# Mutating a minibinder against a Leptolyngbya SLH domain-containing protein

A helical surface that mixes hydrophobic and charged side chains poses a double problem: a binder has to shield the greasy groups from water while leaving the charges solvated or paired. The site here, on an SLH domain-containing protein from an unclassified Leptolyngbya, is such a surface.

Target sequence, possibly a single domain: MTNITSVSQLTDVKPTDCYFKDLQSLIERYGLSVGYPDGTFRANEPLSRAEAVSLLNQALDRVLELIAASEAA

Starting minibinder, 91 residues: SRRRERFARAVRRVVRLARRIVPELRRESPETARKAERVLDLLERRRFRPTPAMRIAEIVLQLLEALARDEDDAREHREALREFIEVLRES

Modelled complex:
């Protein structure tokens, strides 16, 4: 997984893609690191188990952070 | 309320089914499995209030479905997840 901070850094993603808003939110709002070192997302390629576990671990961290922040408020 | 009760039931069902998948994760990533168990516990406790965390929780549950090695577990989880998402969008 590469360290992408904006959906615009992904060369094969367009605003008209059905998943664009969700992907933008994942990267820019929730800070999930997606994409490949060559700057692609590869929407048409299957996700490996290793990549899925990595994304799951990141998503779990973000959920725990958001819940903790909600309880502090 | 009826909406809150439907949400609580949907959360409990999807969490129960997701917990059948978590042991498979222990072999691959004990840290991820530990975090998943904690998130599932917290999700069950916070079953009545949609929050920004719930959008990411949907992604967590979808990834757990994708990682399920048992096809029956994956199917049952997917069905429970569909109901959870429907109830979440109504709240």
């Amino acid at each position: 997984m590469t360290n992408i901070t904006s959906v615009s850094q992904l060369t094969d993603v367009k605003p008209t893609d059905c998943y664009f808003k969700d992907l933008q939110s994942l990267i820019e709002r929730y800070g999930l690191s997606v994409g490949y070192p060559d700057g692609t997302f590869r929407a048409n390629e299957p996700l490996s188990r290793a990549e899925a576990v990595s994304l799951l671990n990141q998503a779990l961290d973000r959920v725990l952070e958001l819940i903790a922040a909600s309880e502090a408020a | 309320s009826r909406r809150r009760e439907r949400f609580a039931r949907a959360v409990r069902r999807v969490v129960r089914l997701a917990r059948r998948i978590v042991p498979e994760l222990r072999r691959e990533s004990p840290e991820t499995a530990r975090k998943a168990e904690r998130v599932l516990d917290l999700l069950e406790r916070r079953r009545f209030r949609p929050t920004p965390a719930m959008r990411i929780a949907e992604i967590v549950l979808q990834l757990l479905e994708a990682l399920a090695r048992d096809e029956d577990d994956a199917r049952e989880h997917r069905e429970a997840l569909r109901e959870f998402i429907e109830v979440l969008r109504e709240s």

All structures and binding effects below are computed, not measured. The binder engages the target mainly through its second and third helices. Each round mutates the incumbent, meaning the best binder so far, and is judged against it.

## Round 1: E31R, L42R, V60A

Binder Glu31 grazes target Asn57, Leu42 rests on target Ile67, and Val60 covers target Leu56, Ala59 and Leu60. The mutations make predicted binding far weaker. No reliable complex emerges, so the loss cannot be traced to any one change.

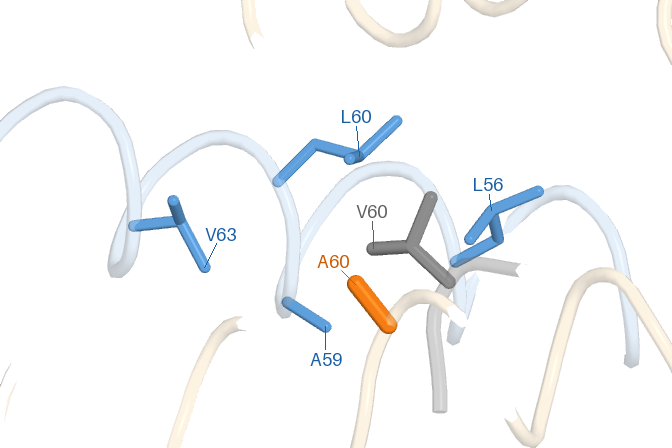
V60A beside target Leu56, Ala59 and Leu60, with the old side chain gray, the new one orange and target residues blue. These views use one predicted model apiece and draw its polar contacts as dashes; only those that persist from model to model count as bonds in the text.

## Round 2: L42Y, L67D, R69L

Binder Leu42 touches target Ile67. Binder Leu67 lies against target Arg49, Ala52 and Val53, and its backbone hydrogen-bonds to that arginine, which binder Arg69 also touches. As a result of the mutations, computed affinity decreases sharply. No dependable pose remains; burying aspartate in place of leucine is plausibly costly.

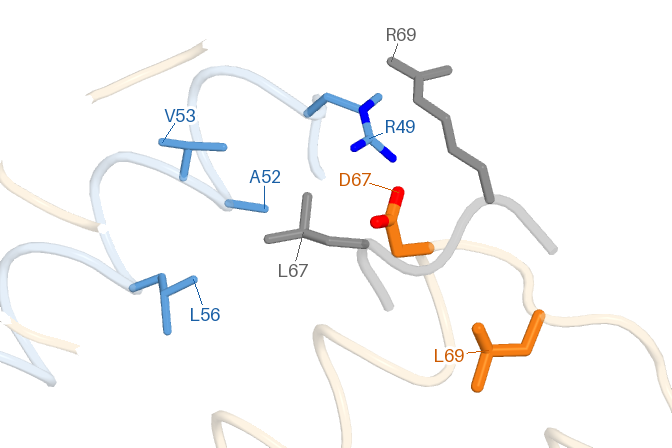
L67D and R69L, overlaid on the incumbent's pose, near target Arg49, Ala52 and Val53.

## Round 3: R26A, L42R

Binder Arg26 has no lasting target contact, while Leu42 meets target Ile67. Modeling suggests that, with these mutations, the binder loses much of its affinity. Its placement becomes uncertain, and the old contacts do not explain why.

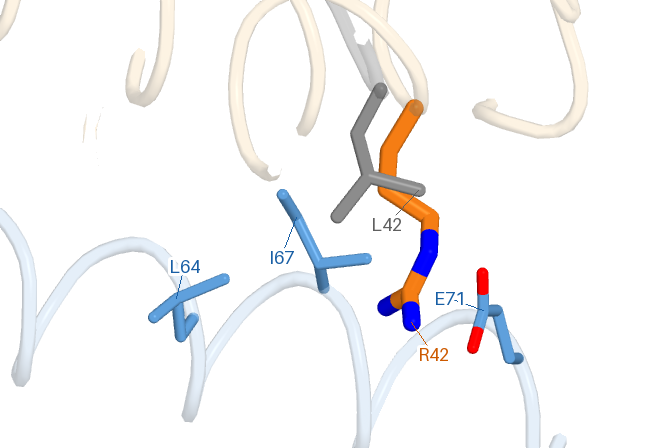
L42R near target Leu64, Ile67 and Glu71.

## Round 4: I56M, L67E

Binder Ile56 sits against target Tyr30, Ala59 and Val63, and Leu67 against target Arg49, Ala52 and Val53. The pair makes modeled binding much weaker. No credible complex forms. A carboxylate at binder position 67 is again a suspect, despite the target arginine nearby.

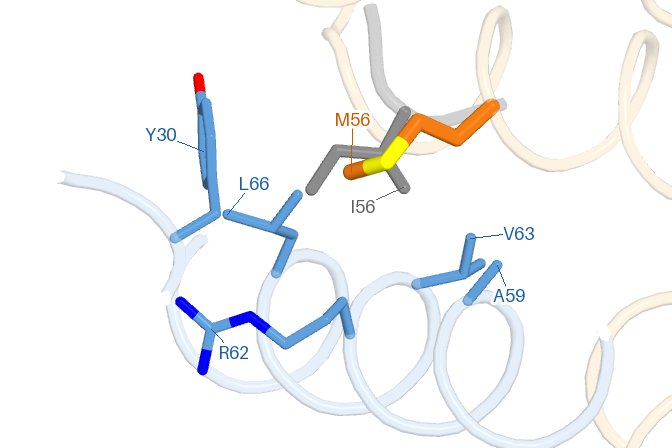
I56M among target Tyr30, Ala59 and Val63.

## Round 5: T32F, I56F, L63I

Binder Thr32 touches target Val53 and Leu56 and hydrogen-bonds to Asn57. Binder Ile56 meets target Tyr30, Ala59 and Val63, while Leu63 meets target Leu55 and Leu56. With these mutations, predicted affinity falls steeply. The pose is unresolved, but two new aromatic rings may overcrowd the interface.

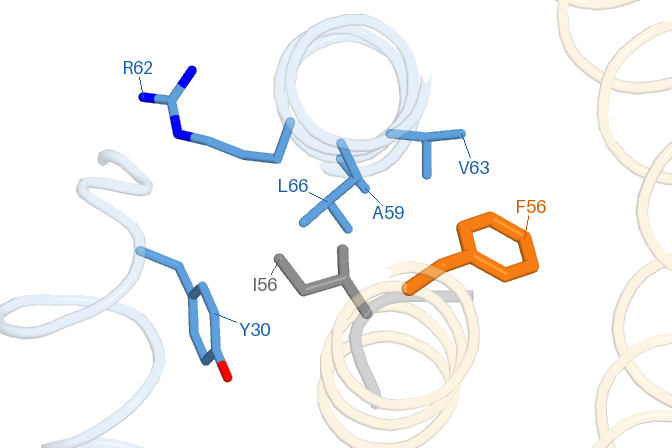
I56F among target Tyr30, Ala59 and Val63.

## Round 6: E28K, V39A, L67K

Binder Glu28 forms a salt bridge with target Arg49, which binder Leu67 also contacts, and Val39 covers target Leu60, Val63 and Leu64. Modeling suggests that the mutated binder loses a great deal of affinity. It finds no settled position, perhaps because two lysines face an arginine while hydrophobic cover shrinks.

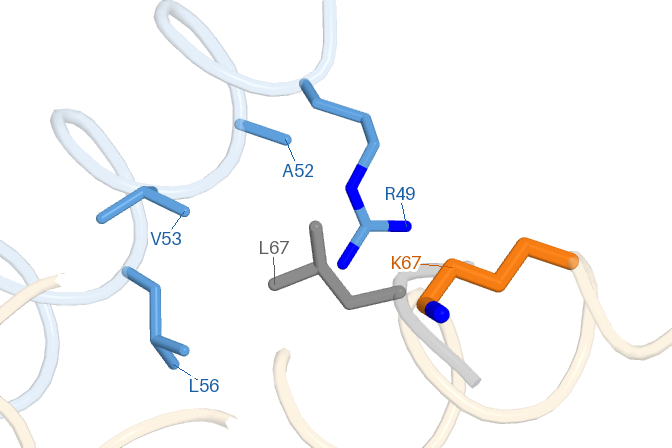
L67K, overlaid on the incumbent's pose, near target Arg49, Ala52 and Val53.

## Round 7: R46K, P52A, L63M

Binder Arg46 pairs with target Glu71, Pro52 brushes target Tyr30 and Leu66, and Leu63 contacts target Leu55 and Leu56. The mutations make predicted binding far weaker. No trustworthy pose is available to explain it, and preserving charge and hydrophobic character is apparently not enough.

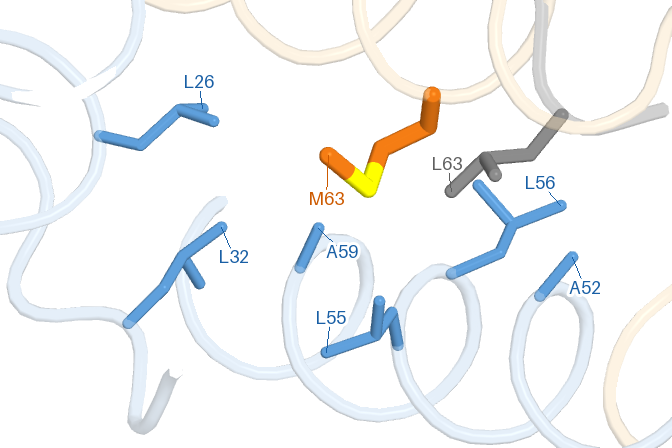
L63M near target Leu26, Leu55 and Leu56.

## Round 8: A53P, I56A, L61F

Binder Ala53 touches target Leu66, Ile56 meets target Tyr30, Ala59 and Val63, and Leu61 has no persistent target partner. As a result of the mutations, computed affinity increases, and all three pass into the new incumbent.

Pro53 reaches target Ile67 as well as Leu66. Ala56 keeps only target Tyr30, while binder Ile59 gains target Tyr30 and Ala59. Binder Thr32 loses its hydrogen bond. A smaller residue at 56 may let helix 3 seat better, though no mutation is tested alone.

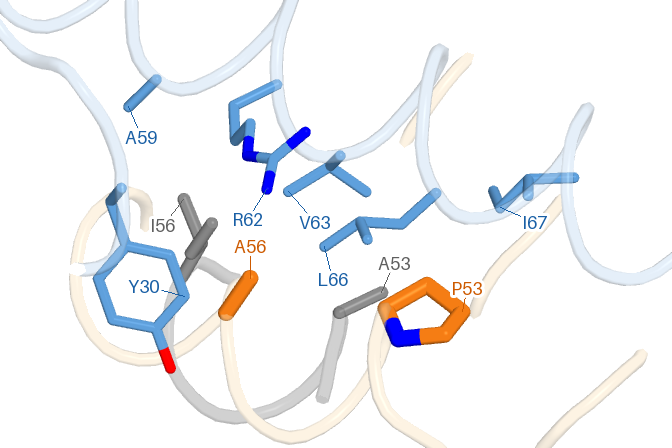
I56A and A53P beside target Tyr30, Val63, Leu66 and Ile67.

## Round 9: T51S, V60A, A66L

Binder Val60 covers target Leu56, Ala59 and Leu60; binder Thr51 and Ala66 make no regular contact. Modeling suggests that the binder roughly retains its affinity, and the incumbent stays. Ala60 keeps only target Leu60, and the new Leu66 grazes target Arg49. Gains elsewhere, such as binder Phe48 meeting target Ile67, may offset the lost packing.

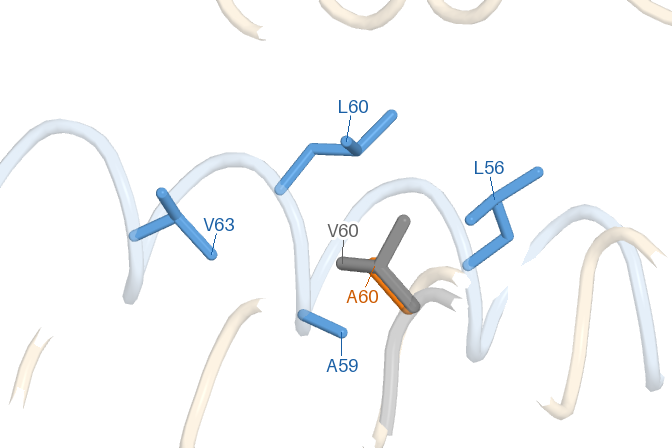
V60A beside target Leu56, Ala59 and Leu60.

## Round 10: E28F, A36I, L67I

Binder Glu28 and Leu67 both engage target Arg49, and Ala36 lies against target Leu60. The mutations make modeled binding much weaker. No clear pose results. Loss of the salt bridge, crowding at binder position 36 and altered branching at 67 are all possible causes.

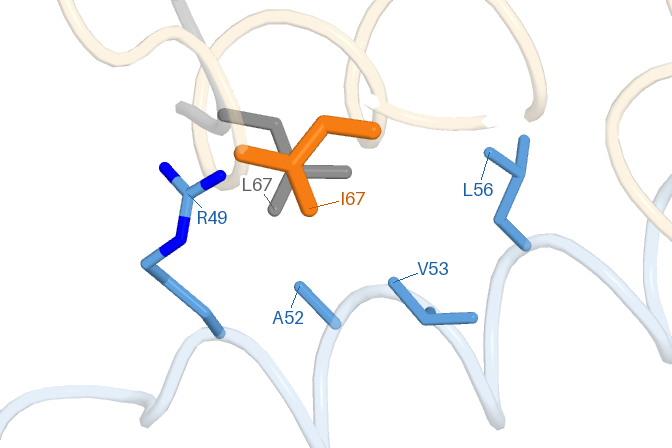
L67I near target Arg49, Ala52, Val53 and Leu56.

## Round 11: A56T, I59L, R69Q

Binder Ala56 touches target Tyr30, Ile59 spans target Leu26, Tyr30 and Ala59, and Arg69 sits by target Arg49. Following these mutations, predicted affinity decreases. Thr56 adds target Val63 and Leu66, Leu59 loses target Tyr30, and Gln69 keeps its contact without the like charge. A poorer fit around the tyrosine may outweigh any relief from repulsion.

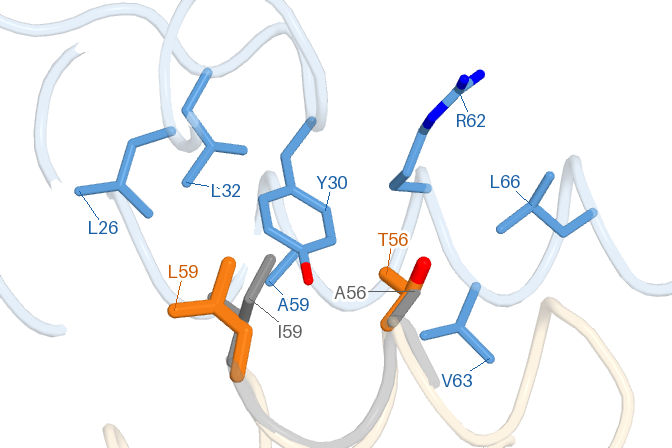
I59L and A56T among target Leu26, Tyr30, Ala59 and Val63.

## Round 12: L42R, E71P, H77Y

Binder Leu42 rests on target Ile67; the binder's Glu71 and His77, in helix 4, lack stable target contacts. Modeling suggests that the binder gains affinity, and all three mutations are kept.

Arg42 still lies on target Ile67 and adds a salt bridge to target Glu71. Binder Arg46 gains target Ile67 and a hydrogen bond to target Ser70. Arginine seems suited here, offering a hydrocarbon stem and a charged tip. Yet L42R also features in the losses of rounds 1 and 3, so its surroundings or companions probably matter.

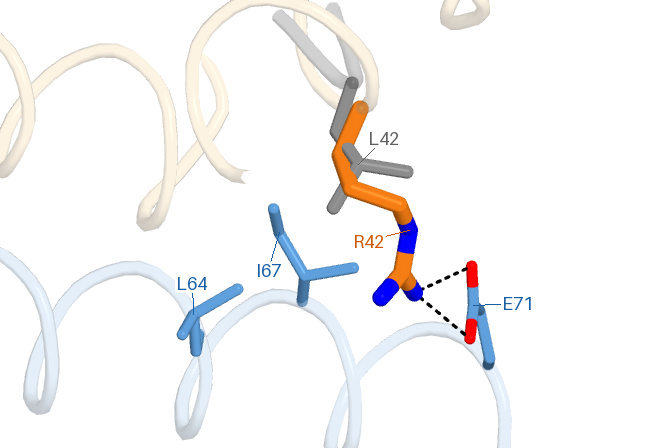
L42R near target Leu64, Ile67 and Glu71.

## Round 13: R20K, E58R

Neither binder Arg20 nor Glu58 holds a consistent target contact. The mutations make predicted binding stronger, and both join the incumbent. Arg58 just reaches target Asp22, and binder Leu25 picks up target Leu56. The charge reversal may improve attraction to the aspartate, but so faint a contact is an incomplete explanation.

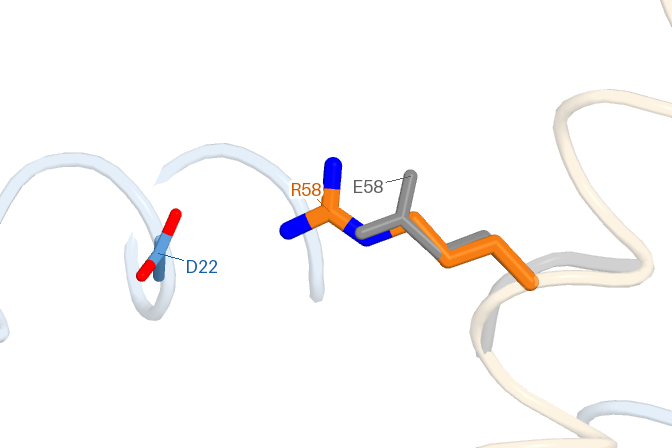
E58R near target Asp22.

## Round 14: E28R, K35L, A56V

Binder Glu28 pairs with target Arg49, and Ala56 touches target Tyr30. Binder Lys35 crosses target Leu60 and Leu64, hydrogen-bonding to Asn57 and pairing with Asp61. As a result of the mutations, computed affinity decreases greatly. No reliable arrangement survives, plausibly because two salt bridges are removed and arginine now faces arginine.

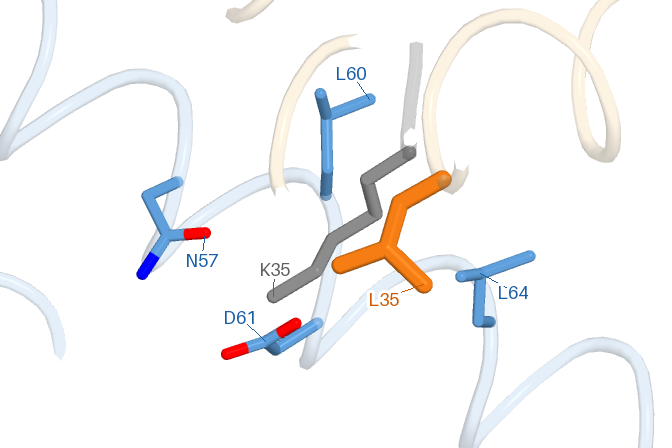
K35L among target Asn57, Leu60, Asp61 and Leu64.

## Round 15: K35R, L64A

Binder Lys35 links target Asn57 and Asp61, while binder Leu64 only skims target Leu56. Modeling suggests that the mutated binder loses much of its affinity. Arg35 preserves both polar links, although binder Thr32 slips off target Val53 and Arg46 off target Ile67. These shifts hardly explain the size of the loss; the removed leucine may support the binder's own fold.

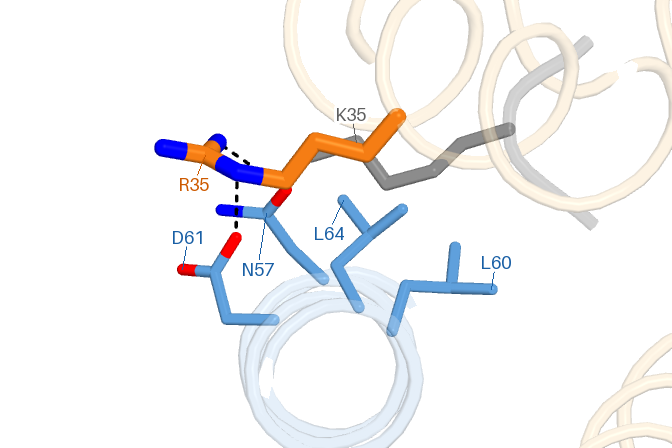
K35R among target Asn57, Leu60, Asp61 and Leu64.

## Round 16: P52A, L67N

Binder Pro52 grazes target Leu66, and Leu67 fits against target Arg49, Ala52 and Val53. The pair makes predicted binding far weaker. Ala52 keeps its light contact, but Asn67 manages only glancing ones. Target Arg49 loses the hydrogen bond from that position and its salt bridge to binder Glu28, suggesting that the leucine organizes this end of the interface.

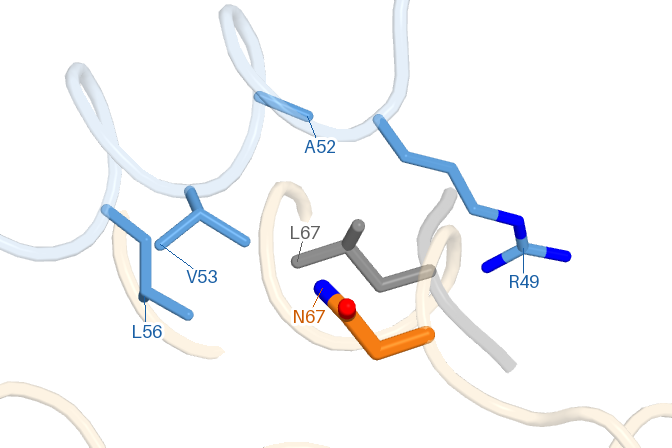
L67N near target Arg49, Ala52, Val53 and Leu56.

## Round 17: R42L, A56I, R58E

These mutations restore starting residues. Binder Arg42 engages target Ile67 and Glu71, Ala56 touches target Tyr30, and Arg58 brushes target Asp22. As a result of the reversions, modeled affinity drops steeply. Leu42 loses the salt bridge. Ile56 adds target Ala59, Arg62 and Val63, yet binder Leu25, Glu28 and Pro53 each lose a contact, as though its bulk props the helices apart.

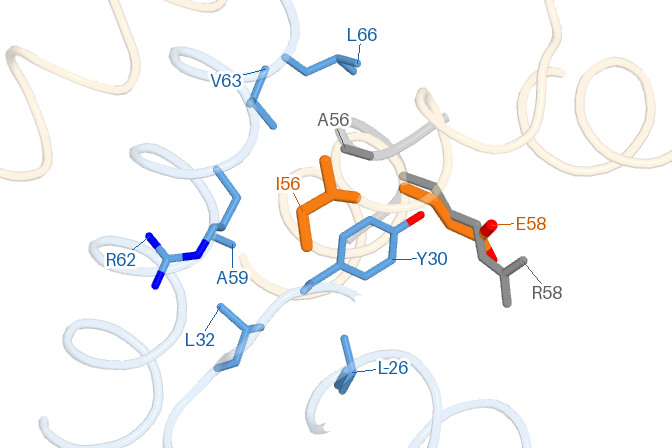
A56I and R58E with target Tyr30, Ala59, Arg62 and Val63.

## Round 18: K35F, L43F

Binder Lys35 bonds to target Asn57 and Asp61, and Leu43 lightly contacts target Val63 and Ile67. Modeling suggests that, with both phenylalanines, the binder suffers a large loss of affinity. Its position is undetermined. A phenyl ring cannot replace lysine's polar bonds, and the added bulk may also hurt.

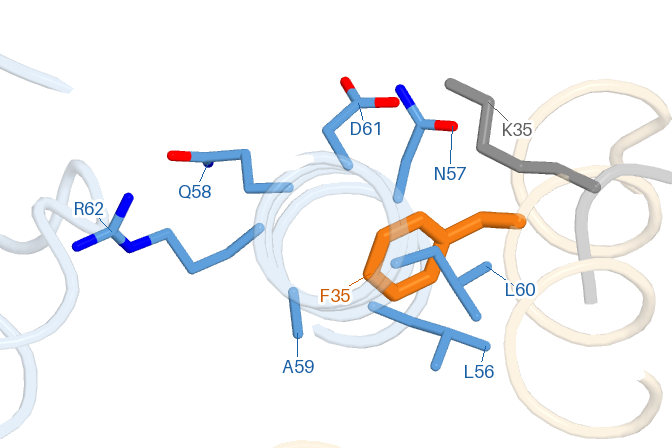
K35F, overlaid on the incumbent's pose, near target Asn57, Leu60 and Asp61.

## Round 19: S29Y, K35Q, I59F

Binder Ser29 skims target Val53, Lys35 holds target Asn57 and Asp61, and Ile59 spans target Leu26, Tyr30 and Ala59. The mutations make predicted binding weaker. Tyr29 settles onto target Val53, but Gln35 makes neither polar bond and Phe59 loses target Ala59. Those losses probably outweigh the new packing.

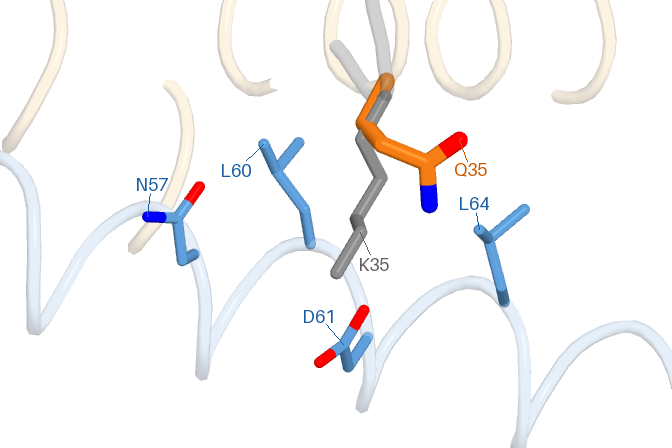
K35Q among target Asn57, Leu60, Asp61 and Leu64.

## The final design and what the target wants

The best design is the incumbent from round 13, predicted to bind far better than the start, with a confidently modeled interface. It carries R20K, L42R, A53P, I56A, E58R, L61F, E71P and H77Y.

Final sequence: SRRRERFARAVRRVVRLARKIVPELRRESPETARKAERVLDRLERRRFRPTPPMRAARIVFQLLEALARDPDDAREYREALREFIEVLRES

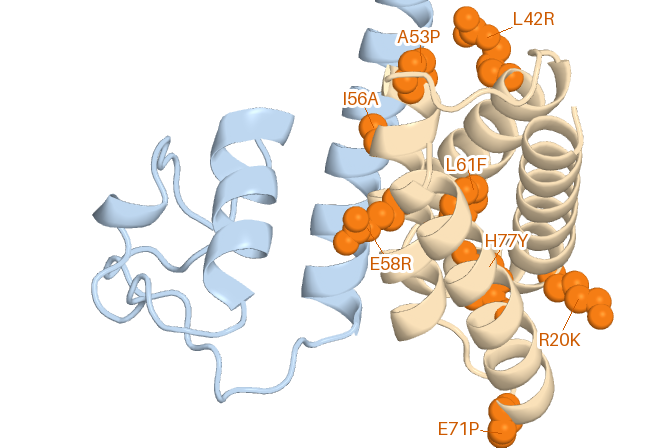
The final complex, with the target pale blue, the binder pale orange and side chains that differ from the start as orange spheres.

The predictions favor an aliphatic center, with binder Leu25, Ala36, Val39, Val60 and Leu63 covering the stripe around target Leu56, Leu60 and Val63. Binder Val60 can shrink in at least one setting, whereas every variant replacing Leu67 fares far worse. Near target Tyr30, the preferred binder combination is a small Ala56 flanked by Pro53 and Ile59.

Around that center, the predictions favor complementary charges: binder Glu28 for target Arg49, Lys35 for target Asn57 and Asp61, and Arg42 and Arg46 for target Glu71. Binder Arg58 near target Asp22 may help too.

They disfavor polar or charged residues at binder position 67, positive charge at 28, replacement of Lys35, and the larger side chains tried at 56, even those that add contacts. Because every round combines mutations, each single-position preference remains an inference.